# Nanobody mutations against pseudouridine synthase

Arginine was the signature residue of this site on pseudouridine synthase, an enzyme that converts uridine in RNA to pseudouridine. It recurred across the loops and helix facing the binder, a nanobody, among acidic and nonpolar neighbors. All structures and binding outcomes here were computed, not measured.

Target sequence: MPKLILLNKPFDVLCQFTDGEGRATLADFVDQKGYYPAGRLDRDSEGLVVLTDHGPLQAVIADPKHKLPKTYLVQVEGEVTDEALAQLQQGVILNDGPTLPGDARRIDEPAWLWARDPPVRFRQAIPTSWLELTIREGRNRQVRRMTAATGFPTLRLIRWAVGPWTLEGLDPGAWRFAEAEGMVTGFTKPQRHPHPTHGRPRSSNPRSRSR

Starting nanobody: EVQLLESGGGLVQAGDSLRLSCAASGRTFSIDYMGWFRQAPGKEREFVAAIDLRRGSTYYADSVKGRFTISRDNAKNTVYLQMNSLKPEDTAIYYCAAGFSTGIVDYPDEDYYYYWGQGTQVTVSS

The two are predicted to dock like this:
């Protein structure tokens, strides 16, 4: 049976196993031989990285044509508006073309959220707010480009879920094994998890980073 | 929303100097850095120079170091690109770009820039 590794990637960790400049990489957190990322996460993003030792499974998870849903928790600069959320849902015009429709909603800051080092910048006169965004594609820095285009730049980005897999119970820098049986046998929509608004206790950059 | 407007492009001869300007308007409080990119005919867009608006640090592509200088007028939300000793190889559309920092910035990577001007043509004849 193919196995997966679910890693909660910290901020400022390259989503690869080697680096010629001594920066933090996945090797600093995962000691399992033969595993590689099935989809990348930006160096300045946090959260779920899925790794596999199985090529066909990597293709199912990572290939954009399979349109696996990815759910992000996003802290933006400013108080996100209903108009911005509607734009995110319907699709946003980016310089490489319009984005696919997705889900977006306002949430409270997750009460369970770990501290980031370094902290998100603070600007006294400018509030921040949180949203949940689900997309079915992975262009370079796509969530960041989408929210910026609506007027609300991303300050902190956490990938909570990839397909059926989530960060539930997984501390920053920690990882666990997971099973892929449902993904191998057909399409499976991500399981909906309670969000922080309900009191519930998941990224170079070298140039040309692809997603 | 942030809007960027380039000016100062034109036709010059090799060895001449030219100064580009980029004025930022709108929600400029969100901008942490600005830069210049260029695209020559038939080529990919490439990084030229950037300035961090908080620290004043500057960054240059190797191909322009020593010839180009990026600067800012703090009072006007404007950045400048002073281009000296121009070569025919500098012929391109020059784009102003702006971004915001999450704690890490890769200044040469255009994917870190979220606001873009329409571009201004610079042509350097021999």
């Amino acid at each position: 049976m193919p196995k997966l590794i679910l890693l909660n990637k910290p901020f400022d960790v390259l989503c690869q196993f080697t680096d010629g400049e001594g920066r933090a990489t996945l090797a600093d957190f995962v000691d399992q031989k033969g595993y590689y990322p099935a989809g990348r996460l930006d160096r300045d993003s946090e959260g779920l990285v899925v790794l596999t030792d199985h090529g066909p499974l990597q293709a199912v998870i990572a290939d954009p044509k399979h349109k696996l849903p990815k759910t992000y928790l996003v802290q933006v600069e400013g108080e996100v508006t209903d108009e911005a959320l509607a734009q995110l849902q319907q699709g946003v015009i980016l310089n490489d073309g319009p984005t696919l429709p997705g889900d977006a909603r306002r949430i409270d800051e997750p009460a369970w959220l770990w501290a980031r080092d370094p902290p998100v910048r603070f600007r006294q006169a400018i509030p921040t707010s949180w949203l949940e965004l689900t997309i079915r594609e992975g262009r370079n820095r796509q969530v960041r480009r989408m929210t910026a285009a609506t007027g609300f730049p991303t300050l902190r980005l956490i990938r909570w879920a990839v397909g059926p897999w989530t960060l539930e119970g997984l501390d920053p820098g920690a990882w666990r094994f997971a099973e892929a049986e449902g993904m191998v046998t057909g399409f499976t929509k991500p399981q909906r998890h309670p969000h922080p608004t309900h009191g519930r206790p998941r990224s170079s950059n070298p140039r040309s980073r692809s997603r | 929303e942030v809007q960027l407007l380039e000016s100062g492009g034109g036709l010059v001869q090799a060895g001449d100097s030219l100064r580009l300007s980029c004025a930022a308007s709108g929600r400029t409080f969100s901008i942490d850095y600005m830069g210049w990119f260029r695209q020559a005919p038939g080529k990919e867009r490439e990084f030229v120079a950037a300035i961090d608006l908080r620290r004043g640090s500057t960054y240059y592509a190797d191909s322009v170091k020593g010839r180009f200088t990026i600067s800012r007028d703090n009072a006007k939300n404007t950045v400048y690109l002073q281009m000296n000793s121009l070569k025919p190889e500098d012929t391109a559309i020059y784009y102003c770009a702006a971004g915001f920092s999450t704690g890490i910035v890769d200044y040469p990577d255009e994917d870190y820039y979220y606001y873009w001007g329409q571009g201004t043509q610079v042509t350097v004849s021999s």

Residues were numbered sequentially along each chain, not by an antibody scheme. Each step mutated the nanobody and was compared with the parent, the best design up to that point.

## Step 1: I104R

In the binder's CDR3 loop, I104 packed against target F11, D12, R43 and D44. Replacing it with arginine made binding far less likely, by the model, and no reliable pose emerged. A long, charged side chain probably fitted poorly where compact isoleucine had sat, despite the nearby aspartates.

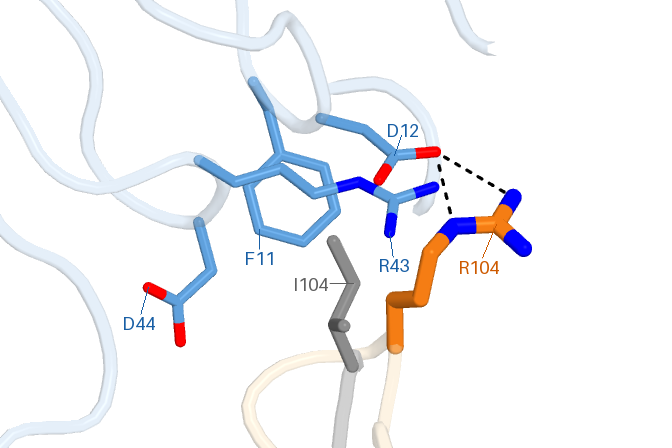
I104R, with the old side chain in gray, the new one in orange, and target F11, D12, R43 and D44 in blue. These views use one predicted model apiece and draw its polar contacts as dashes; the text follows the consensus of the predictions, so the two can differ.

## Step 2: S30G, D106T and P108V

S30 in CDR1 hydrogen-bonded to target E77, while D106 and P108 in CDR3 had no lasting partners. The three mutations left predicted binding about the same, so the parent stayed. G30 made backbone hydrogen bonds to target R121 and R123, perhaps offsetting the lost bond, and T106 and V108 remained unengaged.

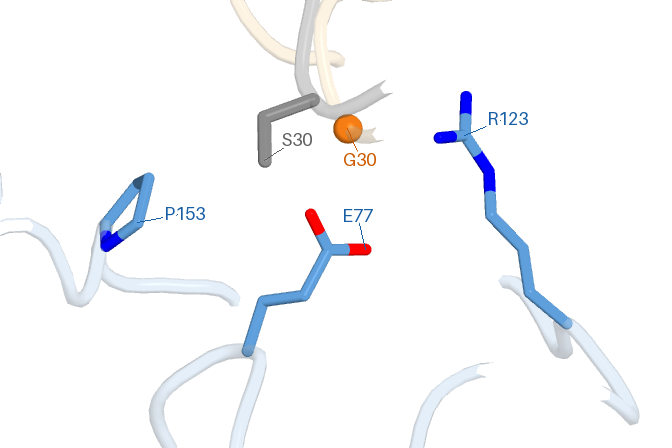
S30G with target E77, R123 and P153.

## Step 3: D32N

D32 in CDR1 formed salt bridges with target R121 and R123. With asparagine there, the model found the nanobody much less likely to bind and could not place it confidently. Asparagine has nearly the same shape but no charge, which suggested that this arginine pair needed a negative partner.

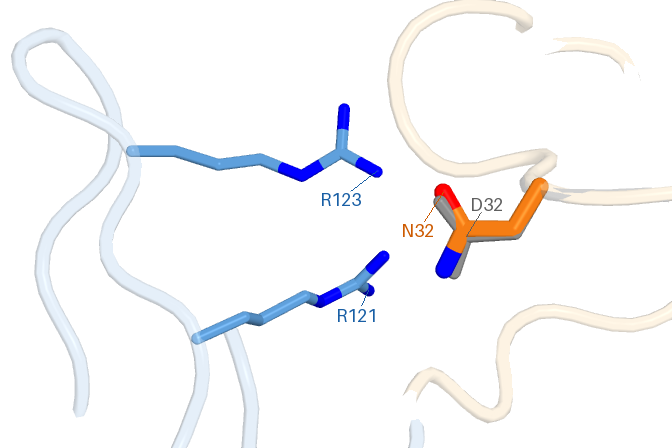
D32N overlaid on the parent's pose, beside target R121 and R123.

## Step 4: T102E

T102 in CDR3 hydrogen-bonded to target D44, lay against L155 and bonded through its backbone to R116. The glutamate variant was more likely to bind, by the model, and became the parent. E102 kept the backbone bond, packed on target R144, T154 and L155, and formed a salt bridge with R144. Its reach and charge apparently outweighed the cost of lying near the negative D44.

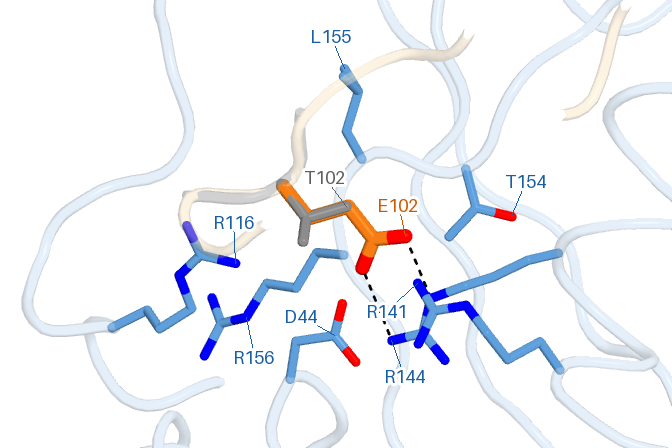
T102E with target D44, R116, R144, T154 and L155.

## Step 5: E102G

Glycine removed the side chain that linked binder position 102 to target R144, T154 and L155. The modelled likelihood of binding fell, and E102 was retained. Only the backbone bond to R116 survived, supporting the inference that the glutamate side chain itself contributed.

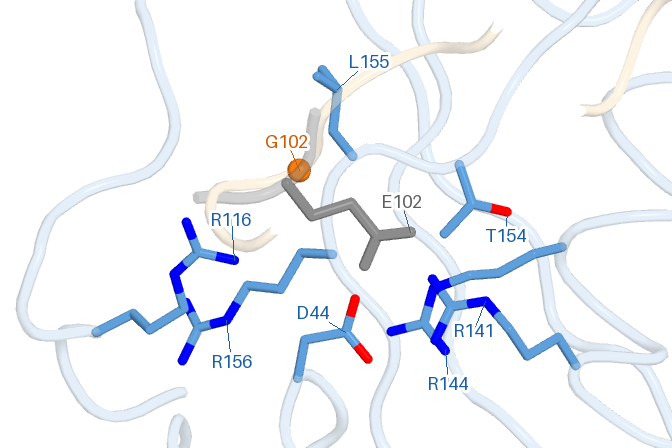
E102G with target R116, R144, T154 and L155.

## Step 6: Y114W

Y114 in CDR3 hydrogen-bonded to target R141 and rested on the helix bearing R144, R145 and A148. Tryptophan left the design far less likely to bind in the model, with no dependable pose. The larger ring may have crowded the helix, and it lacked tyrosine's hydroxyl.

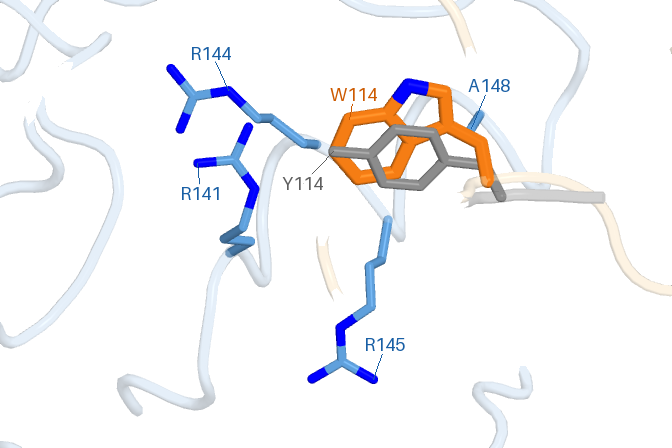
Y114W with target R141, R144, R145 and A148.

## Step 7: E102W

Tryptophan next replaced E102, the binder's salt-bridge partner for target R144. The predicted chance of binding dropped sharply, and the model settled on no convincing complex. Since glycine had also removed the charge at less cost, the bulky ring was probably an additional problem.

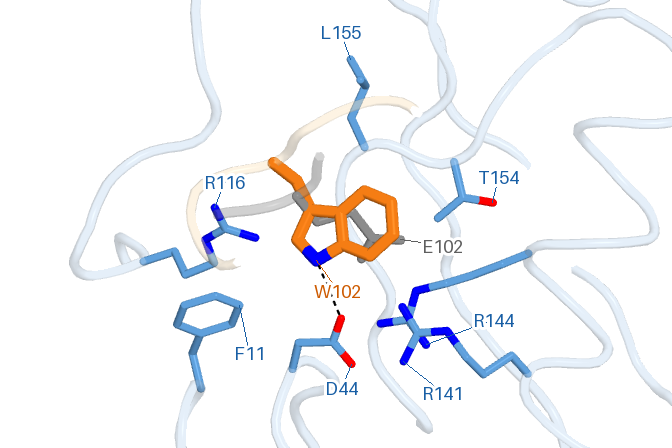
E102W with target F11, D44, R116, R144 and L155.

## Step 8: F29Y, E102P and Y115F

In CDR1, F29 packed on target I126 and bonded through its backbone to R123. In CDR3, E102 paired with target R144, and Y115 grazed A148. By the model, the triple variant was much less likely to bind. Y29 kept the old contacts and F115 remained peripheral, but P102 held only the backbone bond to R116. Losing glutamate was a plausible cause, although the mutations were not separated here.

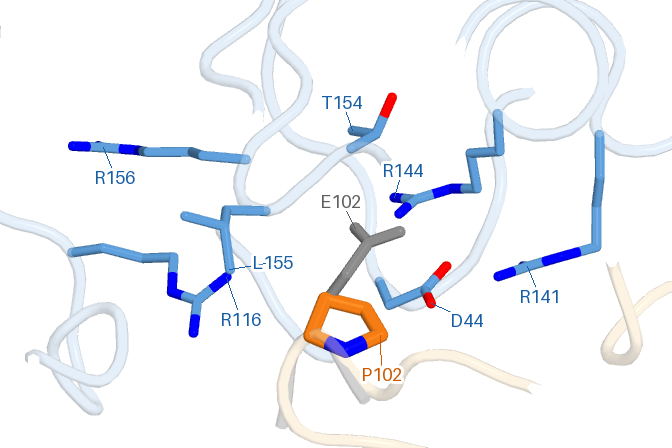
E102P with target R116, R144, T154 and L155.

## Step 9: S101D

S101 in CDR3 only brushed target R121. Aspartate made no real difference to predicted binding and was not adopted. D101 found no stable partner, so its charge apparently went unused.

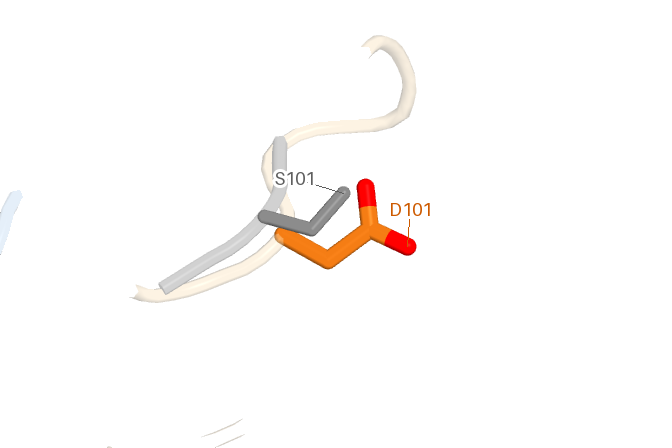
S101D, with no target residue near enough to draw.

## Step 10: F29Y

This time F29, which touched target I126 and R123, was mutated alone. The variant was about as likely to bind as the parent, by the model, and F29 stayed. Y29 preserved both contacts and also packed on target E77. This tolerance pointed to E102P, Y115F or the combination as the source of the loss in step 8.

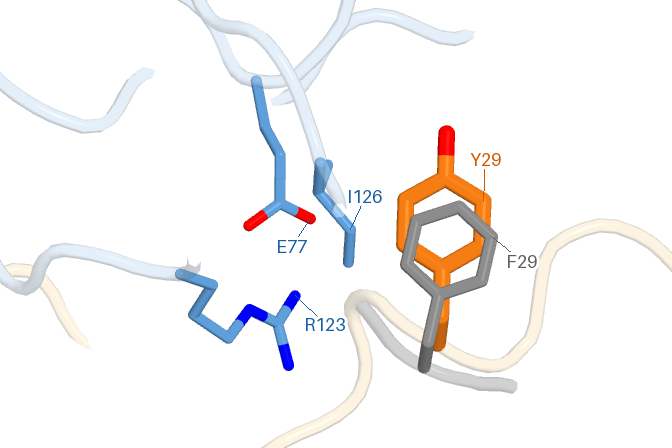
F29Y with target E77, R123 and I126.

## Step 11: F100V

In the parent, F100 of CDR3 packed on target P153. Valine made binding more likely in the model and was carried forward. V100 still met P153, while binder E102 gained a salt bridge to target R141 and binder S30 a backbone bond to target R121. The smaller side chain may have let both loops settle better.

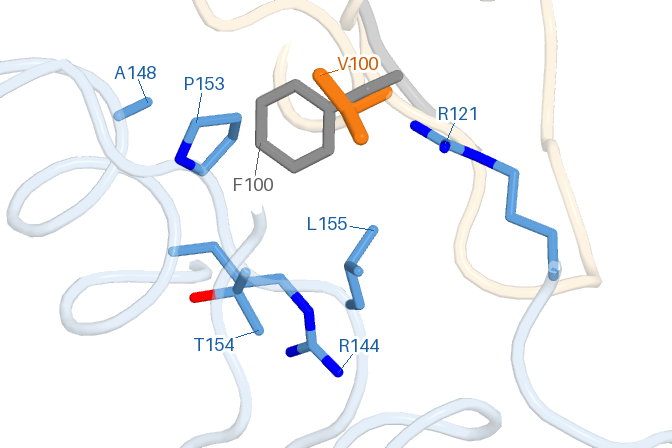
F100V with target R144, A148, P153 and T154.

## Step 12: S30I, I104S and Y114F

Binder S30 bonded to target E77 and R121, I104 packed against the patch around F11, and Y114 bonded to R141 while lying on the helix. Mutated together, they gave a design far less likely to bind, by the model, with no trustworthy pose. Two hydroxyls and a nonpolar contact surface were removed at once, so no single mutation could be blamed.

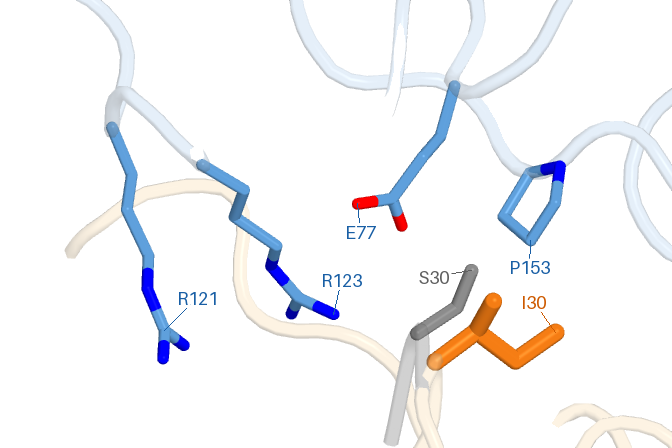
S30I with target E77, R121, R123 and P153.

## Step 13: R27T, D32A and G103F

In CDR1, R27 bonded to the backbone of target G151 and packed on F152, while D32 paired with R121 and R123. G103 in CDR3 skimmed target F11 and R116. The model judged this combination much less likely to bind. F103 packed on target F11 and P118, but T27 and A32 made no steady contacts, and binder S30 and E102 lost hydrogen bonds. The missing charge at position 32 was a likely contributor, given step 3.

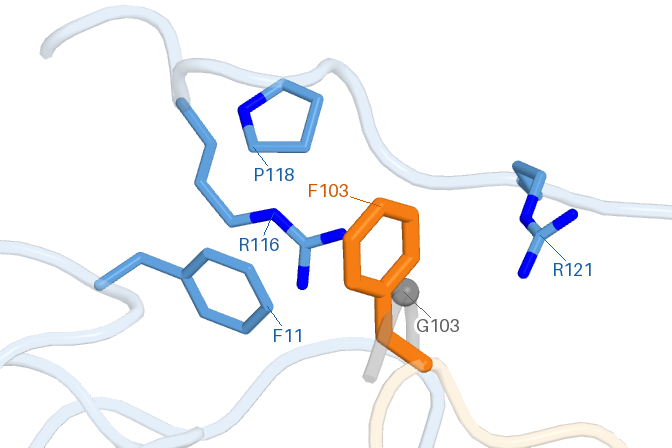
G103F with target F11, R116, P118 and R121.

## Step 14: V100Y

Tyrosine replaced binder V100, which rested on target P153. Binding became less likely, by the model, and valine stayed. Y100 bonded to the backbone of target R144 and packed on A148, P153 and T154, yet binder F29 and Y115 lost their packing on target E77 and A148, respectively. As with phenylalanine, a ring here seemed to come at the expense of contacts elsewhere.

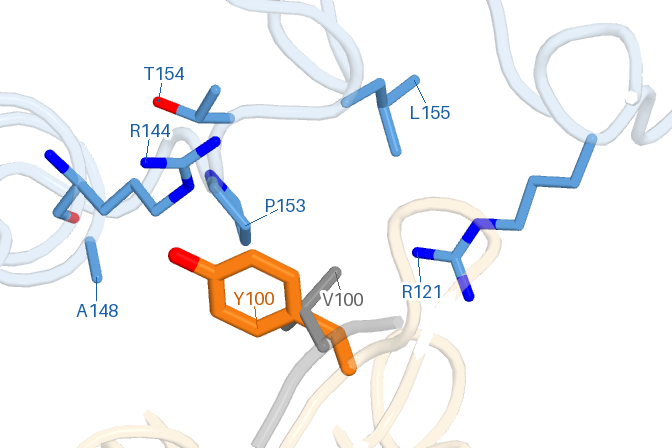
V100Y with target R144, A148, P153 and T154.

## Step 15: D106E

D106 in CDR3 had no consistent contact with the target. Lengthening it to glutamate left the computed likelihood of binding essentially level, and the parent stood. E106 did reach target R43 to form a salt bridge, but exposed ion pairs often gain little over contact with water.

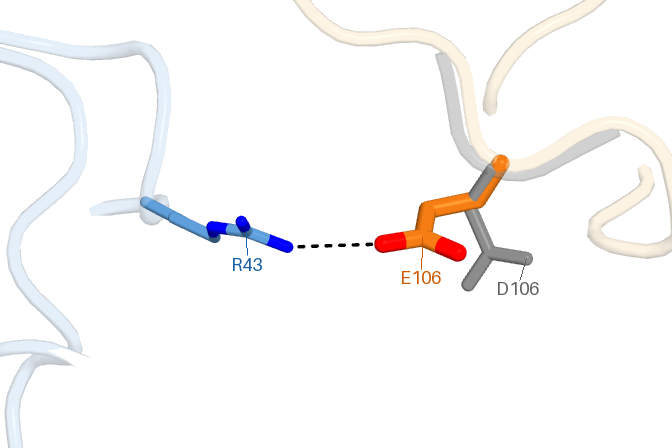
D106E with target R43.

## Step 16: I31F, S101D and P108S

I31 in CDR1 lightly touched target R123. In CDR3, S101 grazed target R121 and L155, and P108 had no regular partner. The model rated the variant more likely to bind, and all three mutations entered the parent.

D101 and S108 added no firm contacts. The backbones of binder F31 and S30 now bonded to target R123, while F29 lost its bond to R123 and S30 its bonds to E77 and R121. A shift in CDR1 may have helped, but this exchange did not clearly explain the gain. S101D alone had been neutral in an earlier parent, and the other two were not isolated.

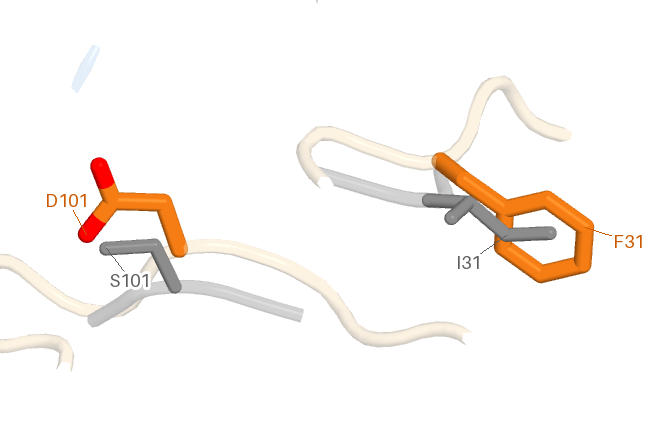
S101D and I31F, with no target residue close enough to be shown.

## Step 17: D111W

D111 in CDR3 hydrogen-bonded to target N140 and, through its backbone, to R141. With tryptophan, the nanobody was about as likely to bind in the model, so D111 remained. W111 kept the backbone bond and packed on target N140 and R145, which may have compensated for the lost hydrogen bond.

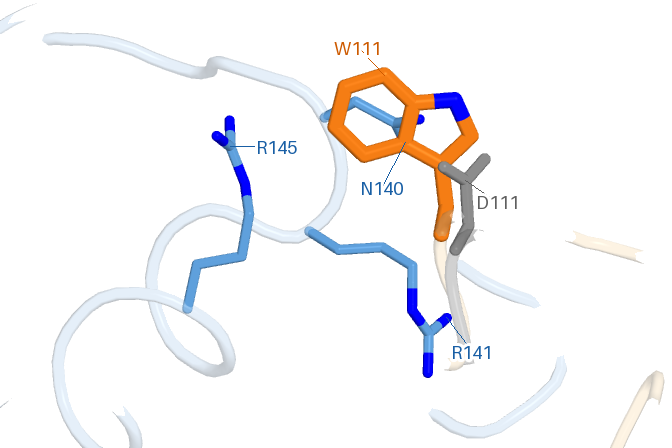
D111W with target N140, R141 and R145.

## The resulting design

The best design came from step 16 and carried I31F, F100V, S101D, T102E and P108S. By the model, it was far more likely to bind than the starting nanobody, and its interface was predicted with confidence.

Final nanobody: EVQLLESGGGLVQAGDSLRLSCAASGRTFSFDYMGWFRQAPGKEREFVAAIDLRRGSTYYADSVKGRFTISRDNAKNTVYLQMNSLKPEDTAIYYCAAGVDEGIVDYSDEDYYYYWGQGTQVTVSS

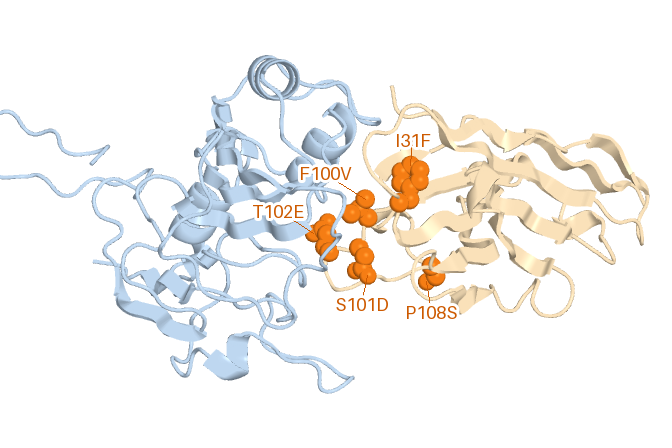
The final complex, with the target in pale blue, the binder in pale orange and side chains that differed from the start as orange spheres.

## What the target favored

The predictions favored acidic side chains placed against particular target arginines: binder D32 for R121 and R123, and E102 for R141 and R144. They also favored compact, nonpolar I104 against the patch around target F11, tyrosine at binder position 114 along the helix, and valine over an aromatic ring at position 100, next to target P153. Backbone bonds to target R116, R123 and R141 rounded out the interface.

The changes to avoid, by the model, were neutralizing D32, replacing E102 with glycine or tryptophan, putting arginine at position 104, and enlarging Y114 to tryptophan. Binder positions 29, 101, 106 and 111 accepted the single substitutions tried, but extra contacts or charge there did not by themselves improve predicted binding.